# Reading an antibody interface with a GFA family protein

The starting design is an antibody Fv set against a GFA family protein from Pseudomonadota. Every structure and binding effect described here is inferred by computation, and none has been measured.

Target sequence: MPSHQPLACACGQVRLTATGQPIATVECCCDSCRKAGAMLQSLPRAPEVLGPHGQTLFVMHRKDRVSIDAGHSMLRALRLSSRGGSRRVLAGCCNTPLFLEFSGGHWLSLYGLL

Starting design: VH: QVQLQESGPGLVKPSETLSLTCTVSGFSVSKHNWHWVRQAPGKGLEWLGVIFQLLLTFYNTPFTSRLTISVDTSKNQFSLKLSSVTAADTAVYYCARQHKGAFDHWGQGTLVTVSS VL: EIVLTQSPDFQSVTPKEKVTITCRASQSYDNYLHWYQQKPDQSPKLLIKHATTLVSGIPSRFSGSGSGTDFTLTINSLEAEDAATYYCQQGSDLLLTFGQGTKLEIK

Binder residues carry H: for the heavy chain or L: for the light chain, and target residues have no prefix. Numbering is sequential along each chain.

CDR-H2 lies along the target strand running from Arg76 to Leu80, forming backbone hydrogen bonds with Arg79 and Ser81 while its side chains reach the helix bearing Lys35, Ala36 and Met39. CDR-L3 gathers around Arg76, and CDR-L1 meets the loop residues Pro44, Arg45 and Cys93. Each trial is compared with the parent sequence, meaning the best design so far.

## The surface around Leu78

What happens when L:L94T puts threonine in CDR-L3?

Prediction: The variant ranks far worse. L:Leu94 rests against Arg76, Leu78 and Leu90, and with threonine the binder has no reliable placement. A shorter side chain bearing a hydroxyl probably suits this largely nonpolar patch poorly.

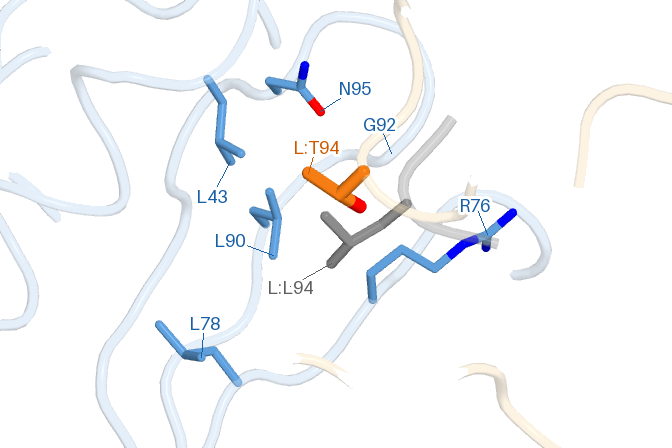
L:L94T is shown near Arg76, Leu78 and Leu90, with the old side chain gray, the new one orange and target residues blue. Only one of the repeated predictions is pictured each time, with dashes for its possible hydrogen bonds; a bond that most other predictions lack is treated as absent in the text.

How does H:L56D fare in CDR-H2?

Prediction: It is a much poorer predicted binder. H:Leu56 spans helix and strand, touching Met39, Leu78, Arg79 and Leu80, whereas the aspartate variant cannot be positioned with confidence. Burying a charge among methionine and leucines is likely costly.

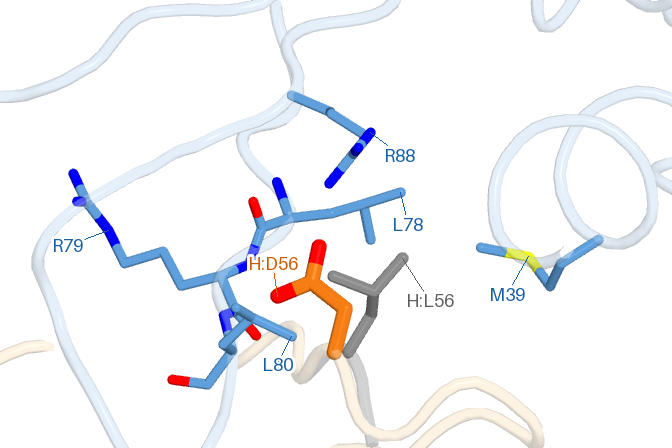
H:L56D is overlaid on the parent pose beside Met39, Leu78 and Leu80.

## The light chain between Pro44 and Arg76

What follows from combining L:Y29V and L:D93S?

Prediction: The pair scores below the parent sequence. L:Tyr29 originally contacts Cys93, and L:Asp93 forms a salt bridge with Arg76. Serine cannot supply that charge, but the variant's pose is uncertain and either mutation could be responsible.

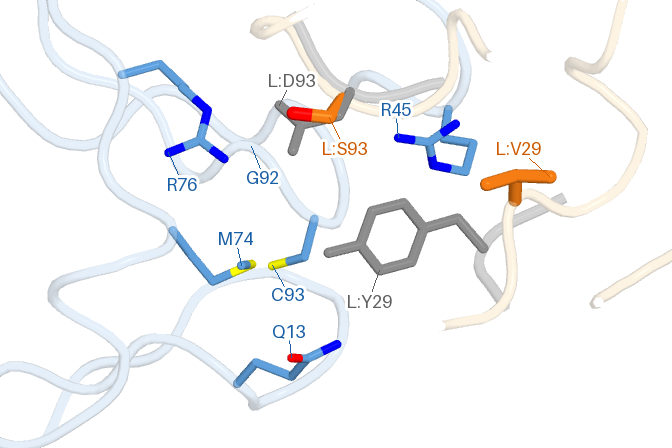
L:Y29V and L:D93S are overlaid on the parent pose near Arg45, Arg76 and Cys93.

What does an aromatic ring do in L:L95Y?

Prediction: The effect is strongly negative. L:Leu95 lies against Arg76, and no dependable complex emerges with tyrosine. Aromatic rings can stack on arginine, but this one may be too long for the space.

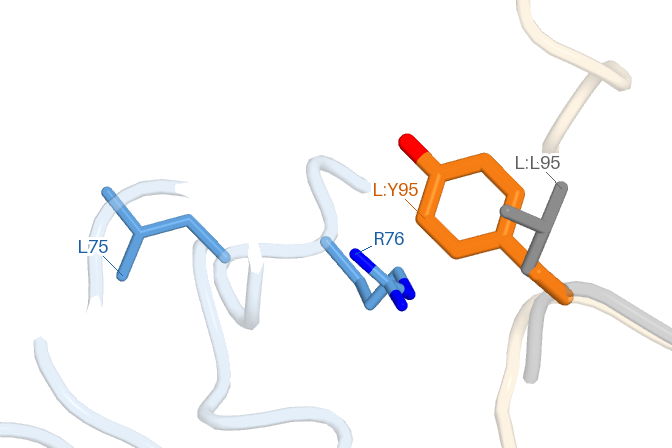
L:L95Y is placed on the parent pose beside Leu75 and Arg76.

How does the design respond when L:G91F adds a side chain?

Prediction: It ranks far worse. L:Gly91 only grazes Pro44, and the variant has no clear binding arrangement. The ring might crowd its neighbors, or the loop might need glycine's flexibility; the contacts do not settle it.

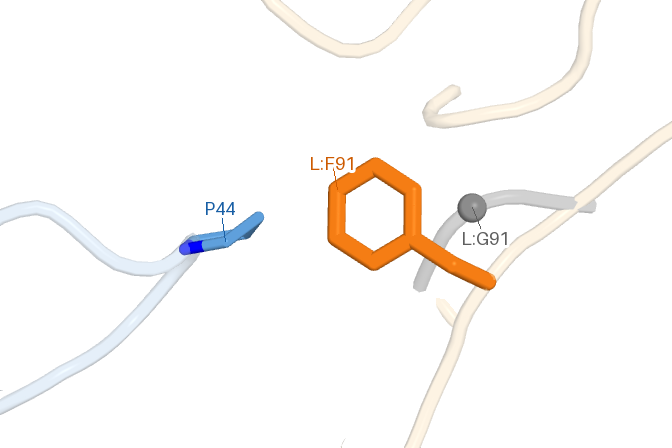
L:G91F is superimposed on the parent pose near Pro44.

Where does L:D93Y rank?

Prediction: It is far inferior by the score. Tyrosine cannot reproduce the salt bridge from L:Asp93 to Arg76, and the binder's position becomes uncertain. Together with the serine trial, this suggests that negative charge is useful here.

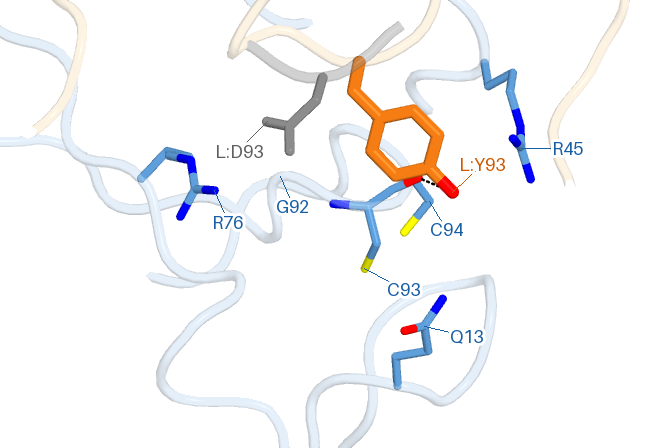
L:D93Y appears with Arg45, Arg76, Gly92 and Cys93.

What comes of a larger hydrophobic residue, as in L:L94F?

Prediction: This variant scores far below the parent sequence. The leucine's contacts with Arg76, Leu78 and Leu90 give way to an unresolved pose. Since threonine also fares badly, size and shape probably matter alongside nonpolar character.

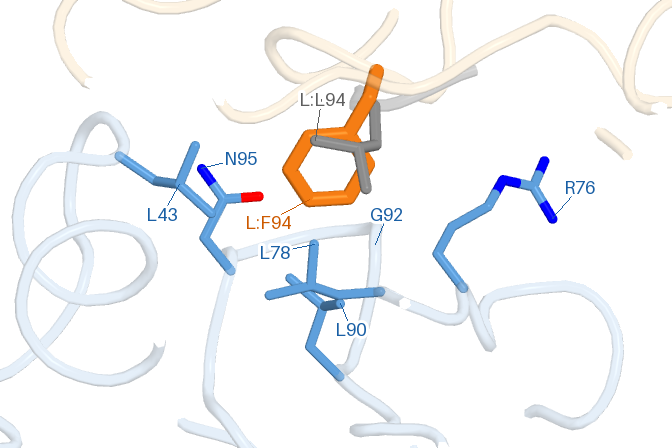
L:L94F is drawn among Leu43, Arg76, Leu78 and Leu90.

How does tryptophan compare with leucine in L:L95W?

Prediction: It makes a much poorer predicted binder. No trustworthy arrangement replaces the contact between L:Leu95 and Arg76. As with tyrosine, excess bulk is a plausible cause. The starting design remains the parent sequence.

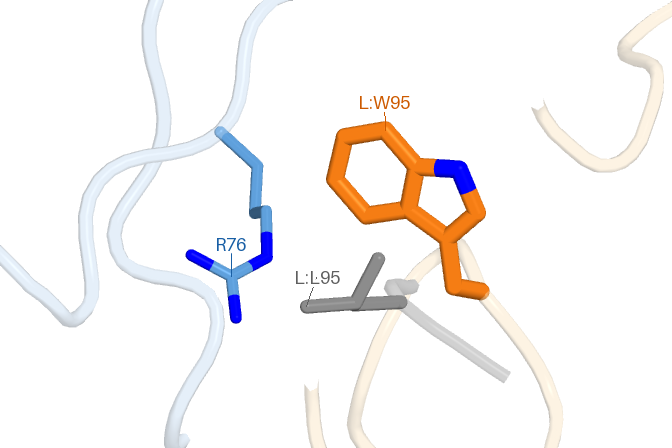
L:L95W is shown next to Arg76.

## The Lys35 helix and the Arg45 loop

What happens when H:L54A shortens a CDR-H2 side chain?

Prediction: The design ranks far better and becomes the parent sequence. H:Leu54 contacts Lys35 and Ala36, whereas H:Ala54 makes a backbone hydrogen bond to Ser81. Neighboring H:Leu55 takes over the helix contacts and also reaches Leu80.

The smaller residue may let the loop settle so that one leucine serves both helix and strand. That apparently outweighs losing the packing of H:Thr57 against Ser81 and the salt bridge from L:Asp30 to Arg45.

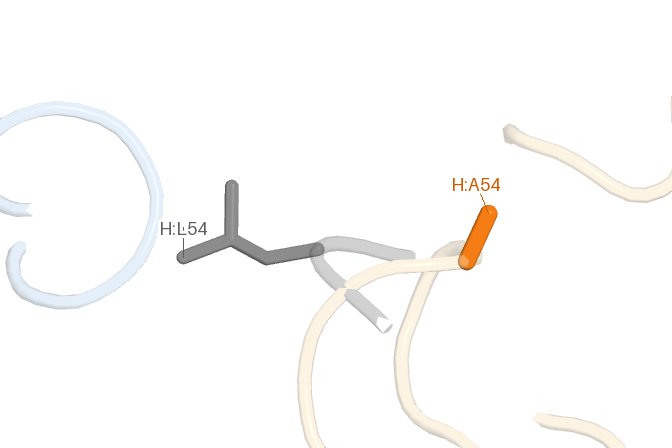
H:L54A is shown with the old binder laid onto the new pose and no target residue close enough to draw.

What is the effect of removing a hydroxyl with L:S92A?

Prediction: The effect is positive, and the mutation is carried forward. L:Ser92 hydrogen bonds to Arg45 through its side chain and to Arg45 and Asn95 through its backbone. Alanine keeps only the Asn95 bond, but Arg45 now regains its salt bridge with L:Asp30 and rests against L:Tyr32. H:Leu56 also gains contact with Arg79. Losing the hydroxyl may free Arg45 for more favorable partners.

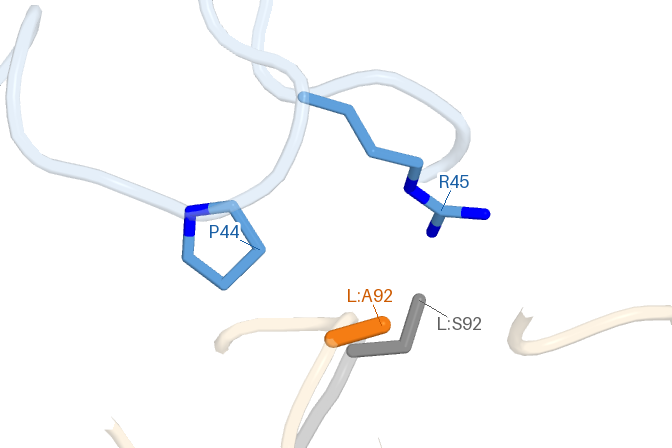
L:S92A appears beside Pro44 and Arg45.

## The Arg76 strand and its neighboring loops

How do H:F52W and H:F58Q perform together?

Prediction: They score far below the parent sequence. H:Trp52 retains the contacts with Met39 and Leu78 and adds Leu43. H:Gln58 trades the ring's packing against Arg76 and Ala77 for a hydrogen bond to the Ala77 backbone and contact with Leu78. Elsewhere, L:Leu94 gains Arg76, while H:Leu56 loses Arg79 and L:Tyr32 loses Arg45. Lost aromatic cover on the strand could matter, as could tryptophan's bulk, but the trial cannot separate them.

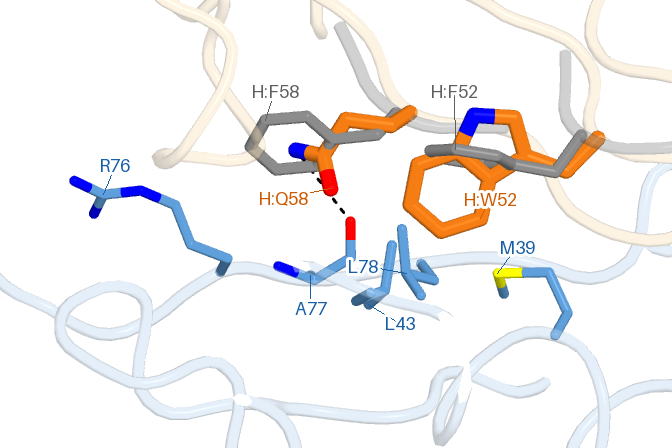
H:F52W and H:F58Q are drawn with Met39, Leu43, Arg76, Ala77 and Leu78.

What results from pairing L:Y29K with L:L95V?

Prediction: The combination is far inferior by the score. Lysine, like the tyrosine in the parent sequence, only brushes Arg45, and valine keeps the contact with Arg76. The visible changes lie elsewhere: L:Ala92 loses its bond to Asn95, L:Asp93 leaves Gly92, and H:Leu56 leaves Arg79, although L:Leu94 gains Arg76. A shift in CDR-L3 or repulsion between lysine and Arg45 might contribute.

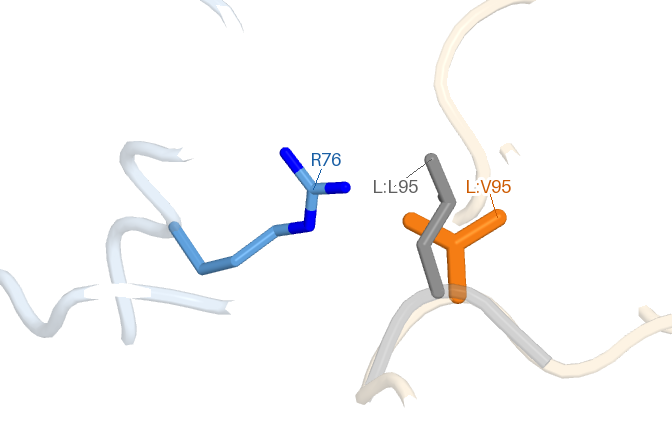
L:L95V, one of the two mutations, is shown beside Arg76.

How does the design fare with L:S28M and L:A92V?

Prediction: It ranks worse. L:Ser28 makes a backbone hydrogen bond to Arg45, while methionine finds no lasting target contact. The backbone of L:Val92 bonds to Arg45 in place of Asn95. L:Tyr29 gains Cys93, but L:Tyr32 loses Arg45 and L:Asp93 loses Gly92. Either mutation may disturb the arrangement around Arg45.

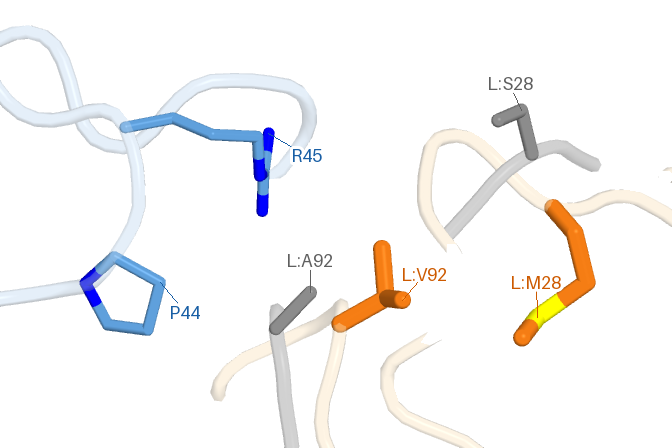
L:S28M and L:A92V appear with Pro44 and Arg45.

What do H:L56Q and L:S28E do in combination?

Prediction: Their effect is strongly negative, leaving the parent sequence unchanged. Beforehand, H:Leu56 touches Ala36, Met39, Leu78, Arg79, Leu80 and Arg88, and the L:Ser28 backbone bonds to Arg45. Afterward, the binder cannot be reliably placed. This fits the aspartate trial in suggesting that H:Leu56 resists polar replacement, though the glutamate may share responsibility.

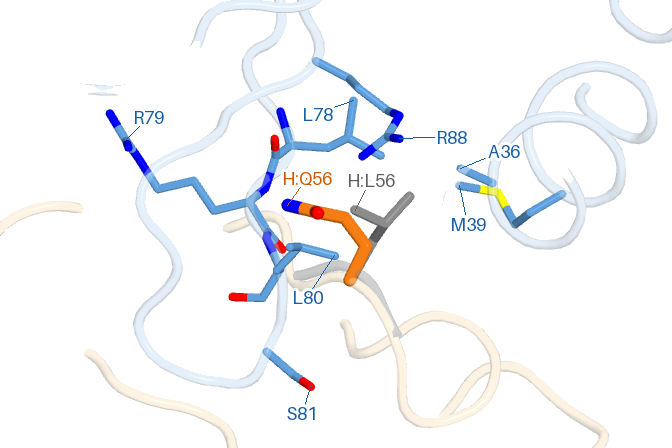
H:L56Q is overlaid on the parent pose among Met39, Leu78, Leu80 and Arg88.

## CDR-H3 and CDR-L3

Where does the combination of H:G101H and L:L94V rank?

Prediction: It scores above the parent sequence, and both mutations are kept. H:Gly101 has no consistent target contact, whereas histidine reaches Pro44, a plausible partner for a flat ring. L:Leu94 touches Leu43, Leu78 and Leu90, while valine touches Leu43 and Arg76, and H:Phe58 picks up Leu78.

Neither mutation can take the credit alone. Valine resembles threonine in shape, so polarity may explain the earlier result for L:L94T, although the surrounding sequence differs.

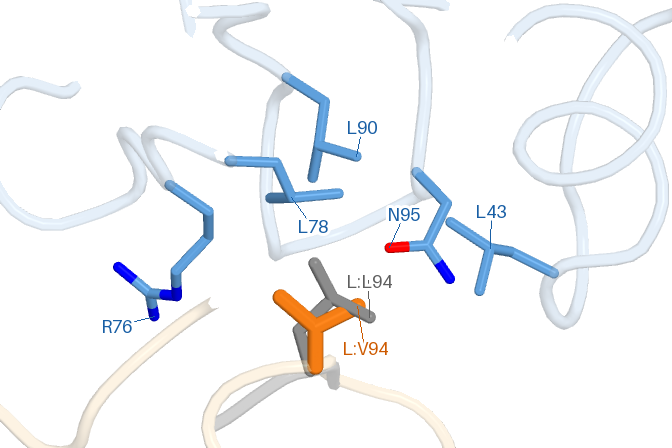
L:L94V is drawn among Leu43, Arg76, Leu78 and Leu90.

What does histidine bring in L:L95H?

Prediction: The variant ranks about level with the parent sequence, which stays in place. Histidine lies against Arg76 just as leucine does. Its ring is smaller than those of tyrosine and tryptophan, which may be why it is tolerated.

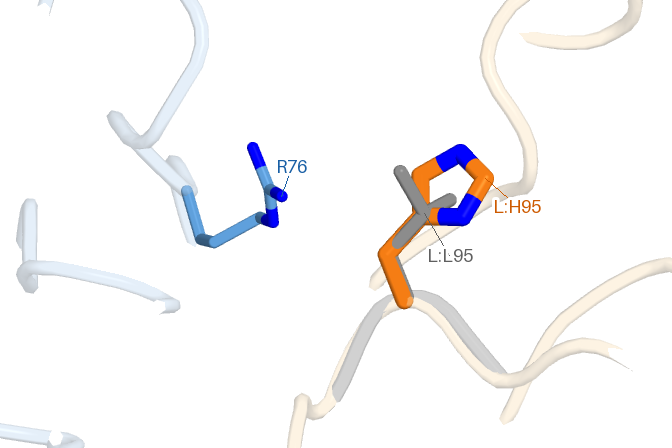
L:L95H is shown alongside Arg76.

## The whole interface

The best design carries H:L54A, H:G101H, L:S92A and L:L94V, and is a far better predicted binder than the start, with a confidently modelled interface.

Final design: VH: QVQLQESGPGLVKPSETLSLTCTVSGFSVSKHNWHWVRQAPGKGLEWLGVIFQALLTFYNTPFTSRLTISVDTSKNQFSLKLSSVTAADTAVYYCARQHKHAFDHWGQGTLVTVSS VL: EIVLTQSPDFQSVTPKEKVTITCRASQSYDNYLHWYQQKPDQSPKLLIKHATTLVSGIPSRFSGSGSGTDFTLTINSLEAEDAATYYCQQGADVLLTFGQGTKLEIK

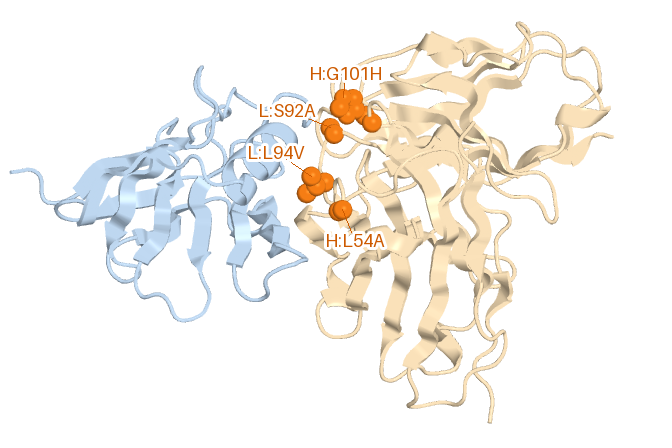
The final complex shows the target in pale blue, the binder in pale orange and side chains that differ from the start as orange spheres.

The predictions favor a CDR-H2 whose backbone pairs with Arg79 and Ser81 through H:Thr57 and H:Leu55, with hydrophobic side chains covering Met39, Leu78 and Leu80. Nonpolar H:Leu56 is central, flanked by the phenylalanines H:Phe52 and H:Phe58, and small H:Ala54 appears to let H:Leu55 reach the helix.

On the light chain, they favor acidic L:Asp93 facing Arg76, an aliphatic residue such as L:Val94, and a medium-sized one such as L:Leu95 or L:His95. Small L:Ala92 goes with Arg45 engaging L:Asp30 and L:Tyr32. Nearby, H:His101 covers Pro44, though its benefit is seen only together with L:Val94.

The predictions argue against polar replacements for H:Leu56 or L:Val94, against removing the charge of L:Asp93, and against large aromatic side chains at light-chain positions 91, 93, 94 and 95.